The target is the exodeoxyribonuclease 7 small subunit from Ferrovum.

Target sequence: MNALFFEITAMTEPAAPESYESALKELEGQLSRLENDPLTLEEALTTYQRGTFLLNYCQSRLAEAEQRIQVLEGEKLQDYRIS

Starting binder sequence: SAEEEAEALKRRFLERRREIQEELERAFPDPESPEYQFVAAALALGDLLSGVIENRPFSAEDKIRVYKRLEEHLKNTKEVLELFKELKRKR

Predicted complex (target, then binder):
Amino acid sequence: MNALFFEITAMTEPAAPESYESALKELEGQLSRLENDPLTLEEALTTYQRGTFLLNYCQSRLAEAEQRIQVLEGEKLQDYRIS
Amino acid sequence: SAEEEAEALKRRFLERRREIQEELERAFPDPESPEYQFVAAALALGDLLSGVIENRPFSAEDKIRVYKRLEEHLKNTKEVLELFKELKRKR
């Protein structure tokens, strides 16, 4: 698993969070690191890059949730959204 | 000079950041909305990276490198805000 994950991510972003809430919590941690920790420039840039990855993840999860809500509601709430 | 370039990029970042904040508050005045929270978090990330580079004795060249990256960051943040505004208009 780890070796395959690393090869897949050699050209892509680091490990994805488990959920939208986990991503927000991790993002708060990255913001705290930038604010409070004595980071080198490269550490600050790496922390920043992880933060942008988490933001992108959150955006994609919101788009997926909108699709999943439409599928789950297709039996009952489709009339609600059409009207 | 590198110092002058870094200072110009910093001023541009601050002006662009302010413009996005103002537009965010006009378009999504409810701070609990997911659109507001997302854009605010993106702005906070940029603010904090800027703070790191300004609070320590980094070279002008390093500041230029960071602020050029932050310029792209704010362009992306603005694009997301525009997307959210378009989606809201269609609702």

All structures and outcomes here come from computation, not from experiment.

What does Phe38Leu do in the binder's second helix, where the phenylalanine lies against the target's Leu55, Cys58 and Gln59?

It brings a large predicted gain, and this variant becomes the current lead. Leucine keeps Cys58 and Gln59 and trades Leu55 for target Tyr20 and Leu62, while binder Pro34 and Glu35 also reach Leu62. A smaller hydrophobic side chain probably lets this end of the helix settle closer.

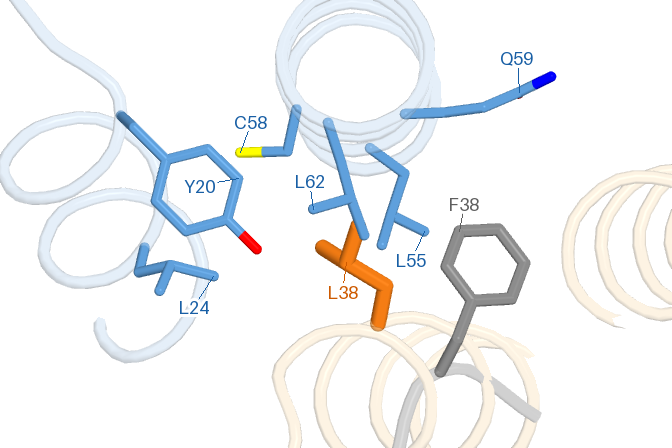
Phe38Leu, with the old side chain gray, the new one orange, and target residues including Tyr20, Cys58, Gln59 and Leu62 blue. Here and below, any dashes link polar atoms that lie close in one sampled model; some don't hold up in repeat predictions, and the text doesn't count them.

Binder Val52, on the same helix, touches target Leu34. How does Val52Met fare?

The score is essentially unchanged, so valine stays. Methionine only grazes target Leu41 and Ala44, and binder His73 loses its hydrogen bond to target Tyr48.

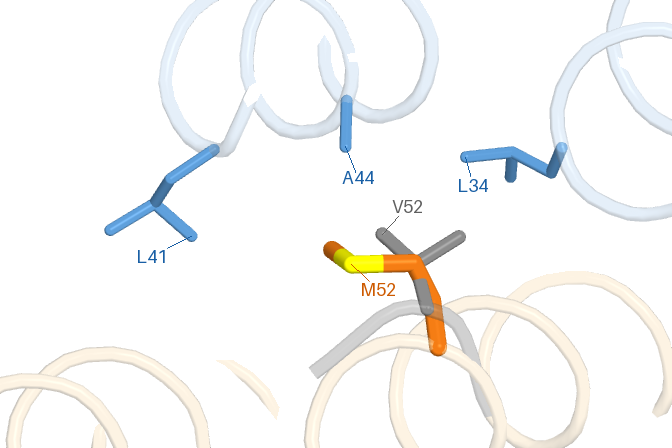
Val52Met beside target Leu34, Leu41 and Ala44.

What about Leu45Phe, at a second-helix position that sits among target Leu31, Tyr48, Gly51 and Thr52?

This mutation is expected to hurt badly and is dropped. The ring retains Leu31, Tyr48 and Gly51, loses Thr52, and adds target Leu27, Gln30, Leu34 and Leu55. Despite having more neighbours, it may be too bulky and rigid for a space that suits leucine.

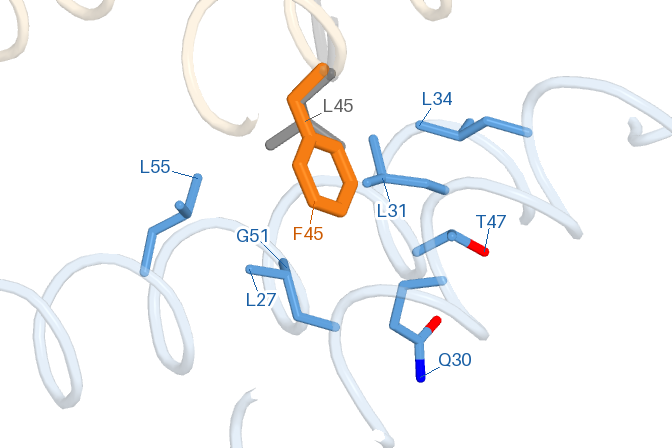
Leu45Phe among target Leu27, Gln30, Leu31, Leu34, Gly51 and Leu55.

In the binder's third helix, Phe84 rests on target Gln59 and Leu62. What follows from Phe84Gln?

Neither a gain nor a loss is predicted, and the current lead stands. Glutamine hydrogen-bonds to Gln59, perhaps making up for the packing on Leu62 that both this position and binder Glu35 give up.

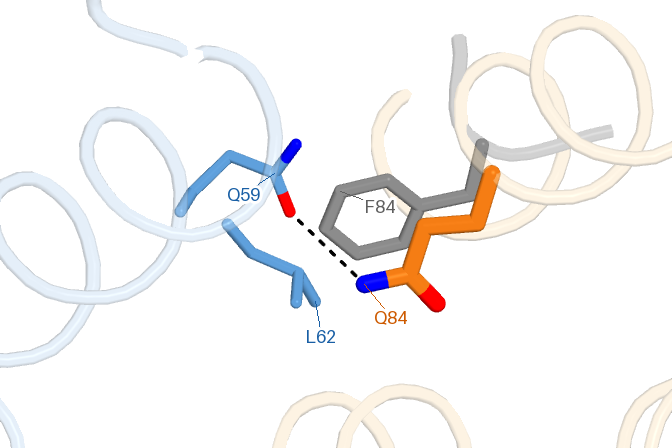
Phe84Gln with target Gln59 and Leu62.

How does Ala42Tyr affect the second helix, where the alanine contacts target Leu55?

It is predicted to improve binding and joins Phe38Leu in the current lead. Tyrosine still lies against Leu55, and it hydrogen-bonds to the backbone of target Leu55 and Asn56 and to the Asn56 side chain. The likely benefit is that it reaches polar groups alanine's methyl cannot engage. Binder Phe84 also picks up target Ala63 and Glu66.

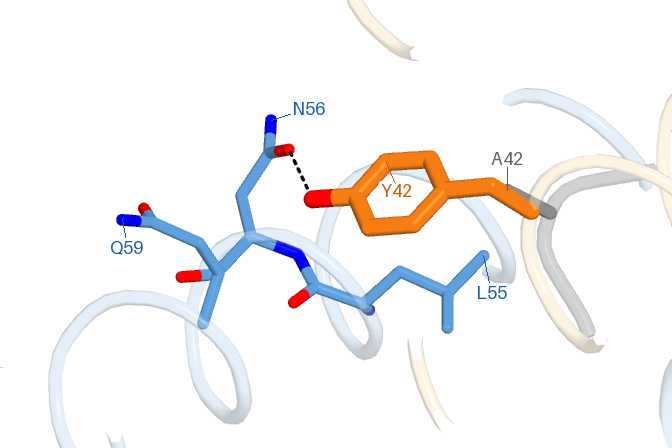
Ala42Tyr next to target Leu55, Asn56 and Gln59.

Arg69, in the binder's third helix, leans on target Tyr48. What comes of Arg69Asn?

The variant scores about level with the current lead and is set aside. The shorter asparagine hardly reaches Tyr48, suggesting that this particular contact contributes little.

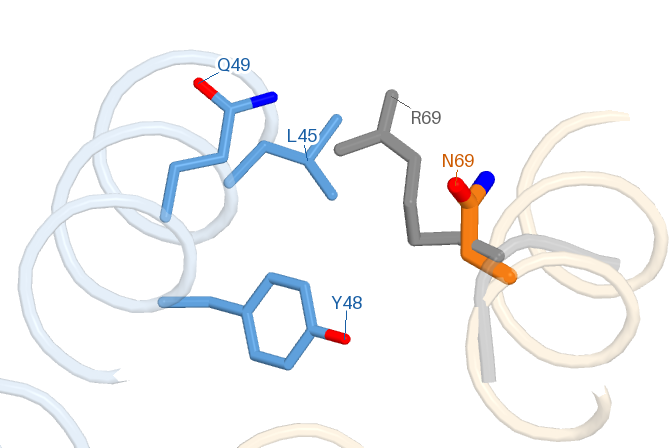
Arg69Asn near target Leu45, Tyr48 and Gln49.

What happens when Leu38Ser replaces the binder leucine that now meets target Cys58 and Gln59?

The result is expected to be a much weaker binder, so leucine remains. Small, polar serine only skims target Gln59 and Leu62, probably leaving a hydrophobic space unfilled. A new salt bridge from binder Arg91 to target Glu66 does not offset the loss.

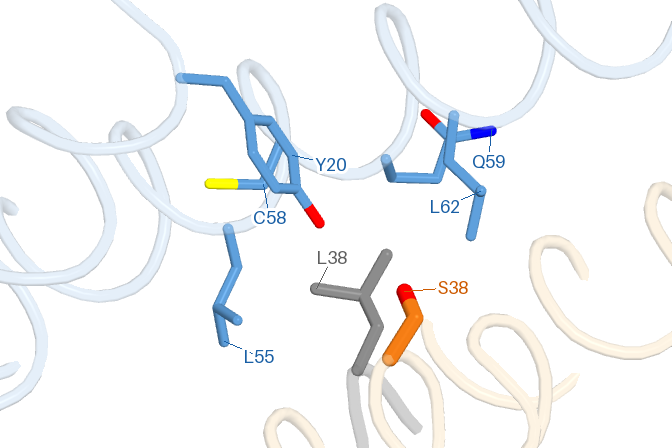
Leu38Ser with target Tyr20, Leu55, Cys58, Gln59 and Leu62.

Binder Phe84 now spans target Gln59, Leu62, Ala63 and Glu66. How does Phe84His compare?

It is neither superior nor inferior by the score and is not kept. Histidine hydrogen-bonds to Gln59 and stays against Leu62 and Ala63. As with glutamine, a polar bond seems able to stand in for some of the packing.

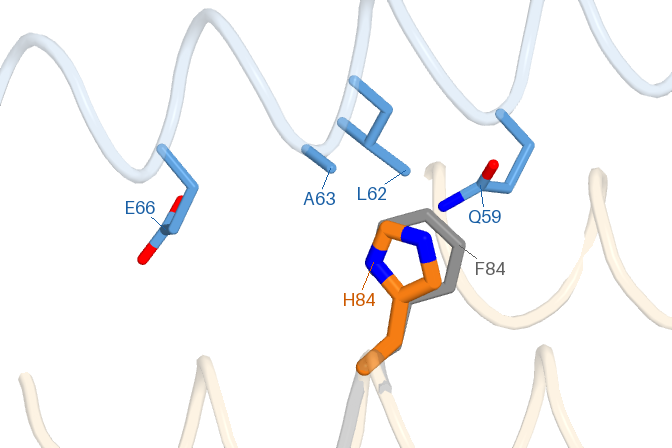
Phe84His alongside target Gln59, Leu62, Ala63 and Glu66.

And Leu83Met, where the binder's third helix just brushes target Gln59 and Ala63?

Predicted binding holds steady, as does the current lead. Methionine makes fuller contact with both residues, but that does not show in the outcome.

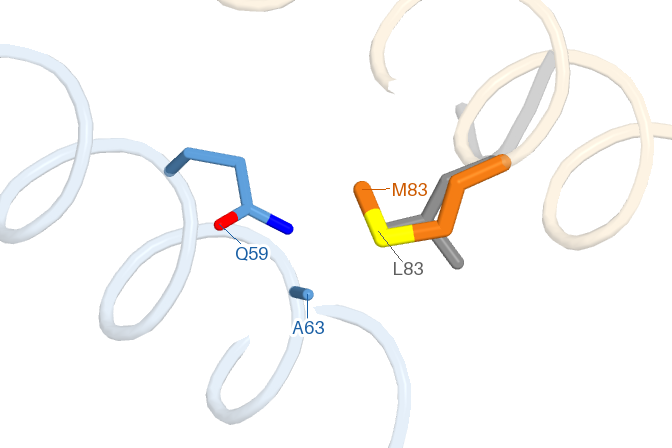
Leu83Met facing target Gln59 and Ala63.

Phe58, in a binder loop, touches target Leu41. What is the effect of Phe58Ile?

The round ends in a near tie, leaving phenylalanine in place. Isoleucine has no lasting contact with the target, so the ring's hold on Leu41 appears dispensable.

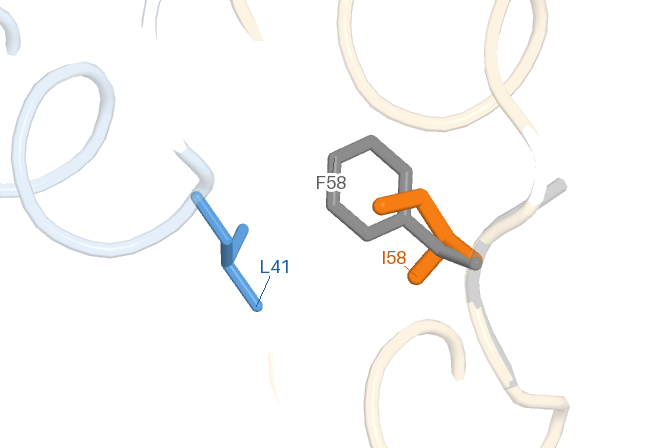
Phe58Ile near target Leu41.

What does Leu87Phe change, given that this third-helix leucine contacts target Ala63 and hydrogen-bonds through its backbone to target Gln70?

It is expected neither to help nor to hurt and is not adopted. The ring keeps those interactions and adds packing against target Glu66 and Gln70. Meanwhile binder Phe84 loses Ala63 and Glu66, and binder Glu35 loses Glu66, so contact may simply be redistributed.

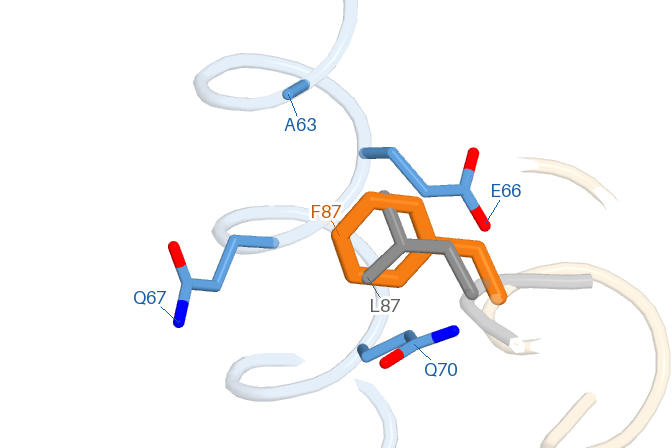
Leu87Phe with target Ala63, Glu66, Gln67 and Gln70.

How does the binder respond to Leu38Arg, at the leucine lying against target Cys58 and Gln59?

The predicted loss is large, and the mutation is discarded. No reliable bound arrangement emerges, so there are no contacts to interpret. A long, charged side chain is plausibly costly to bury where leucine fits.

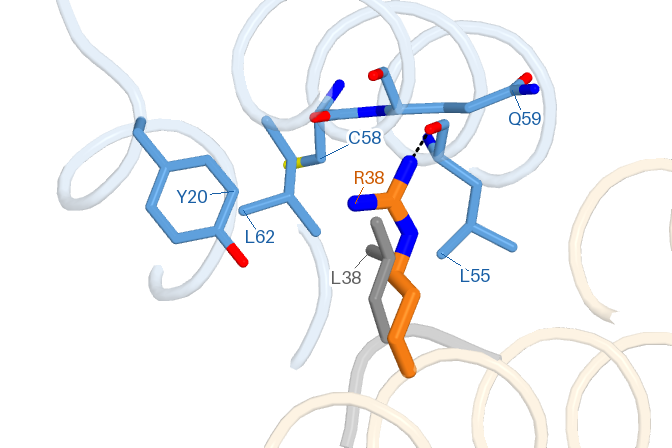
Leu38Arg and target Tyr20, Leu55, Cys58, Gln59 and Leu62.

What if Arg69Ile puts a hydrophobic residue where the binder's arginine meets target Tyr48?

No real change in binding is predicted, and arginine is retained. Isoleucine also rests on Tyr48. Taken with the asparagine result, this points to a tolerant position.

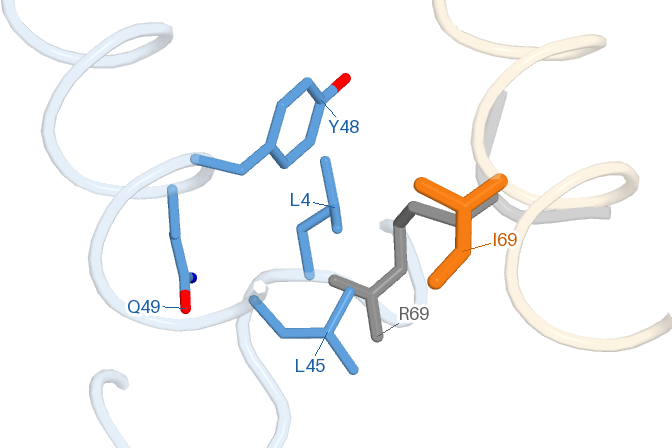
Arg69Ile beside target Leu45, Tyr48 and Gln49.

Arg65, in the binder's third helix, forms a salt bridge with target Glu42. How does Arg65Lys do?

It roughly matches the current lead, which carries on. Lysine keeps the charge but loses the bridge and makes only glancing contact with target Leu45. The ion pair may be worth little, as is common when water competes for the charges.

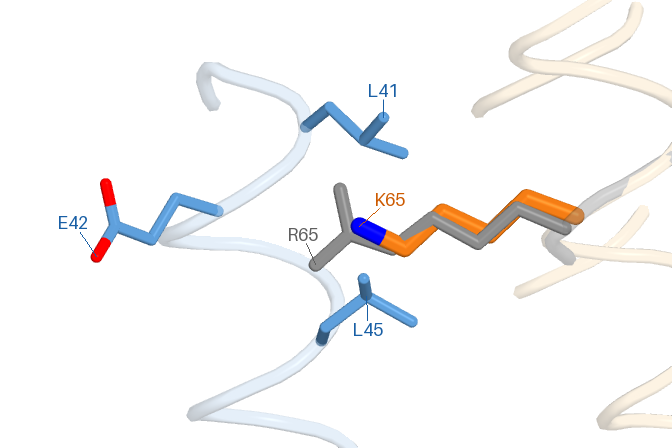
Arg65Lys with target Leu41, Glu42 and Leu45.

At the binder's C-terminal tip, Arg91 lightly touches target Glu66, Ile69, Gln70 and Glu73. What does Arg91Thr bring?

The prediction is much the same, so the mutation is not carried forward. Threonine settles against Gln70, but a presumably mobile chain end may have little influence.

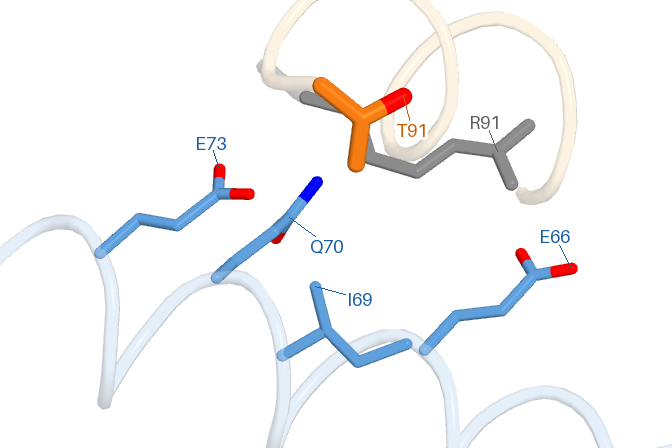
Arg91Thr near target Glu66, Ile69, Gln70 and Glu73.

What of Val66Trp, at a third-helix valine that scarcely reaches target Leu41 and Leu45?

It is predicted to impair binding severely, and valine stays. Tryptophan presses against target Leu41, Ala44 and Leu45, while binder Leu45 loses target Thr52 and binder Leu49 loses target Ala44. The large ring may act as a wedge that disturbs the second helix's packing.

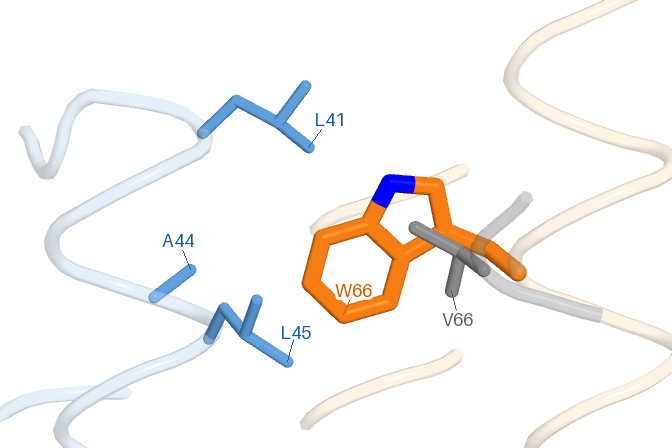
Val66Trp facing target Leu41, Ala44 and Leu45.

The best design overall is Phe38Leu/Ala42Tyr, far superior to the start by the score and with a confidently predicted interface.

Its sequence is: SAEEEAEALKRRFLERRREIQEELERAFPDPESPEYQLVAAYLALGDLLSGVIENRPFSAEDKIRVYKRLEEHLKNTKEVLELFKELKRKR

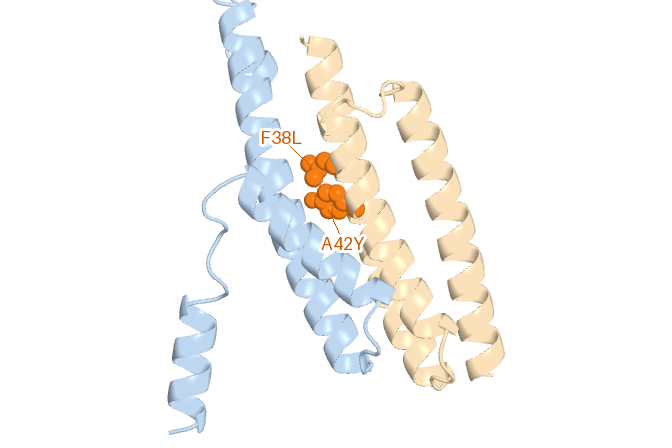
The whole complex, with the target pale blue, the binder pale orange, and the side chains of Phe38Leu/Ala42Tyr as orange spheres.

What, then, does this target want from a binder?

The predictions favor a second helix whose side chains match the target's helical surface in size. Binder position 38, by target Cys58 and Gln59, does best with leucine, well ahead of phenylalanine, serine or arginine. Position 42 prefers tyrosine to alanine, apparently for its hydrogen bonds at target Leu55 and Asn56. Position 45 favors leucine over phenylalanine between target Leu31 and Gly51. Binder Leu48 and Leu49 extend this hydrophobic strip and binder His73 hydrogen-bonds to target Tyr48, though none of these is varied.

The substitutions tried at binder positions 52, 58, 65, 69, 83, 84, 87 and 91 make little predicted difference, even when they add or remove a contact. What the predictions disfavor is aromatic bulk at 38, 45 or 66, and a small polar or charged residue at 38. A good fit appears to matter more than touching more of the target.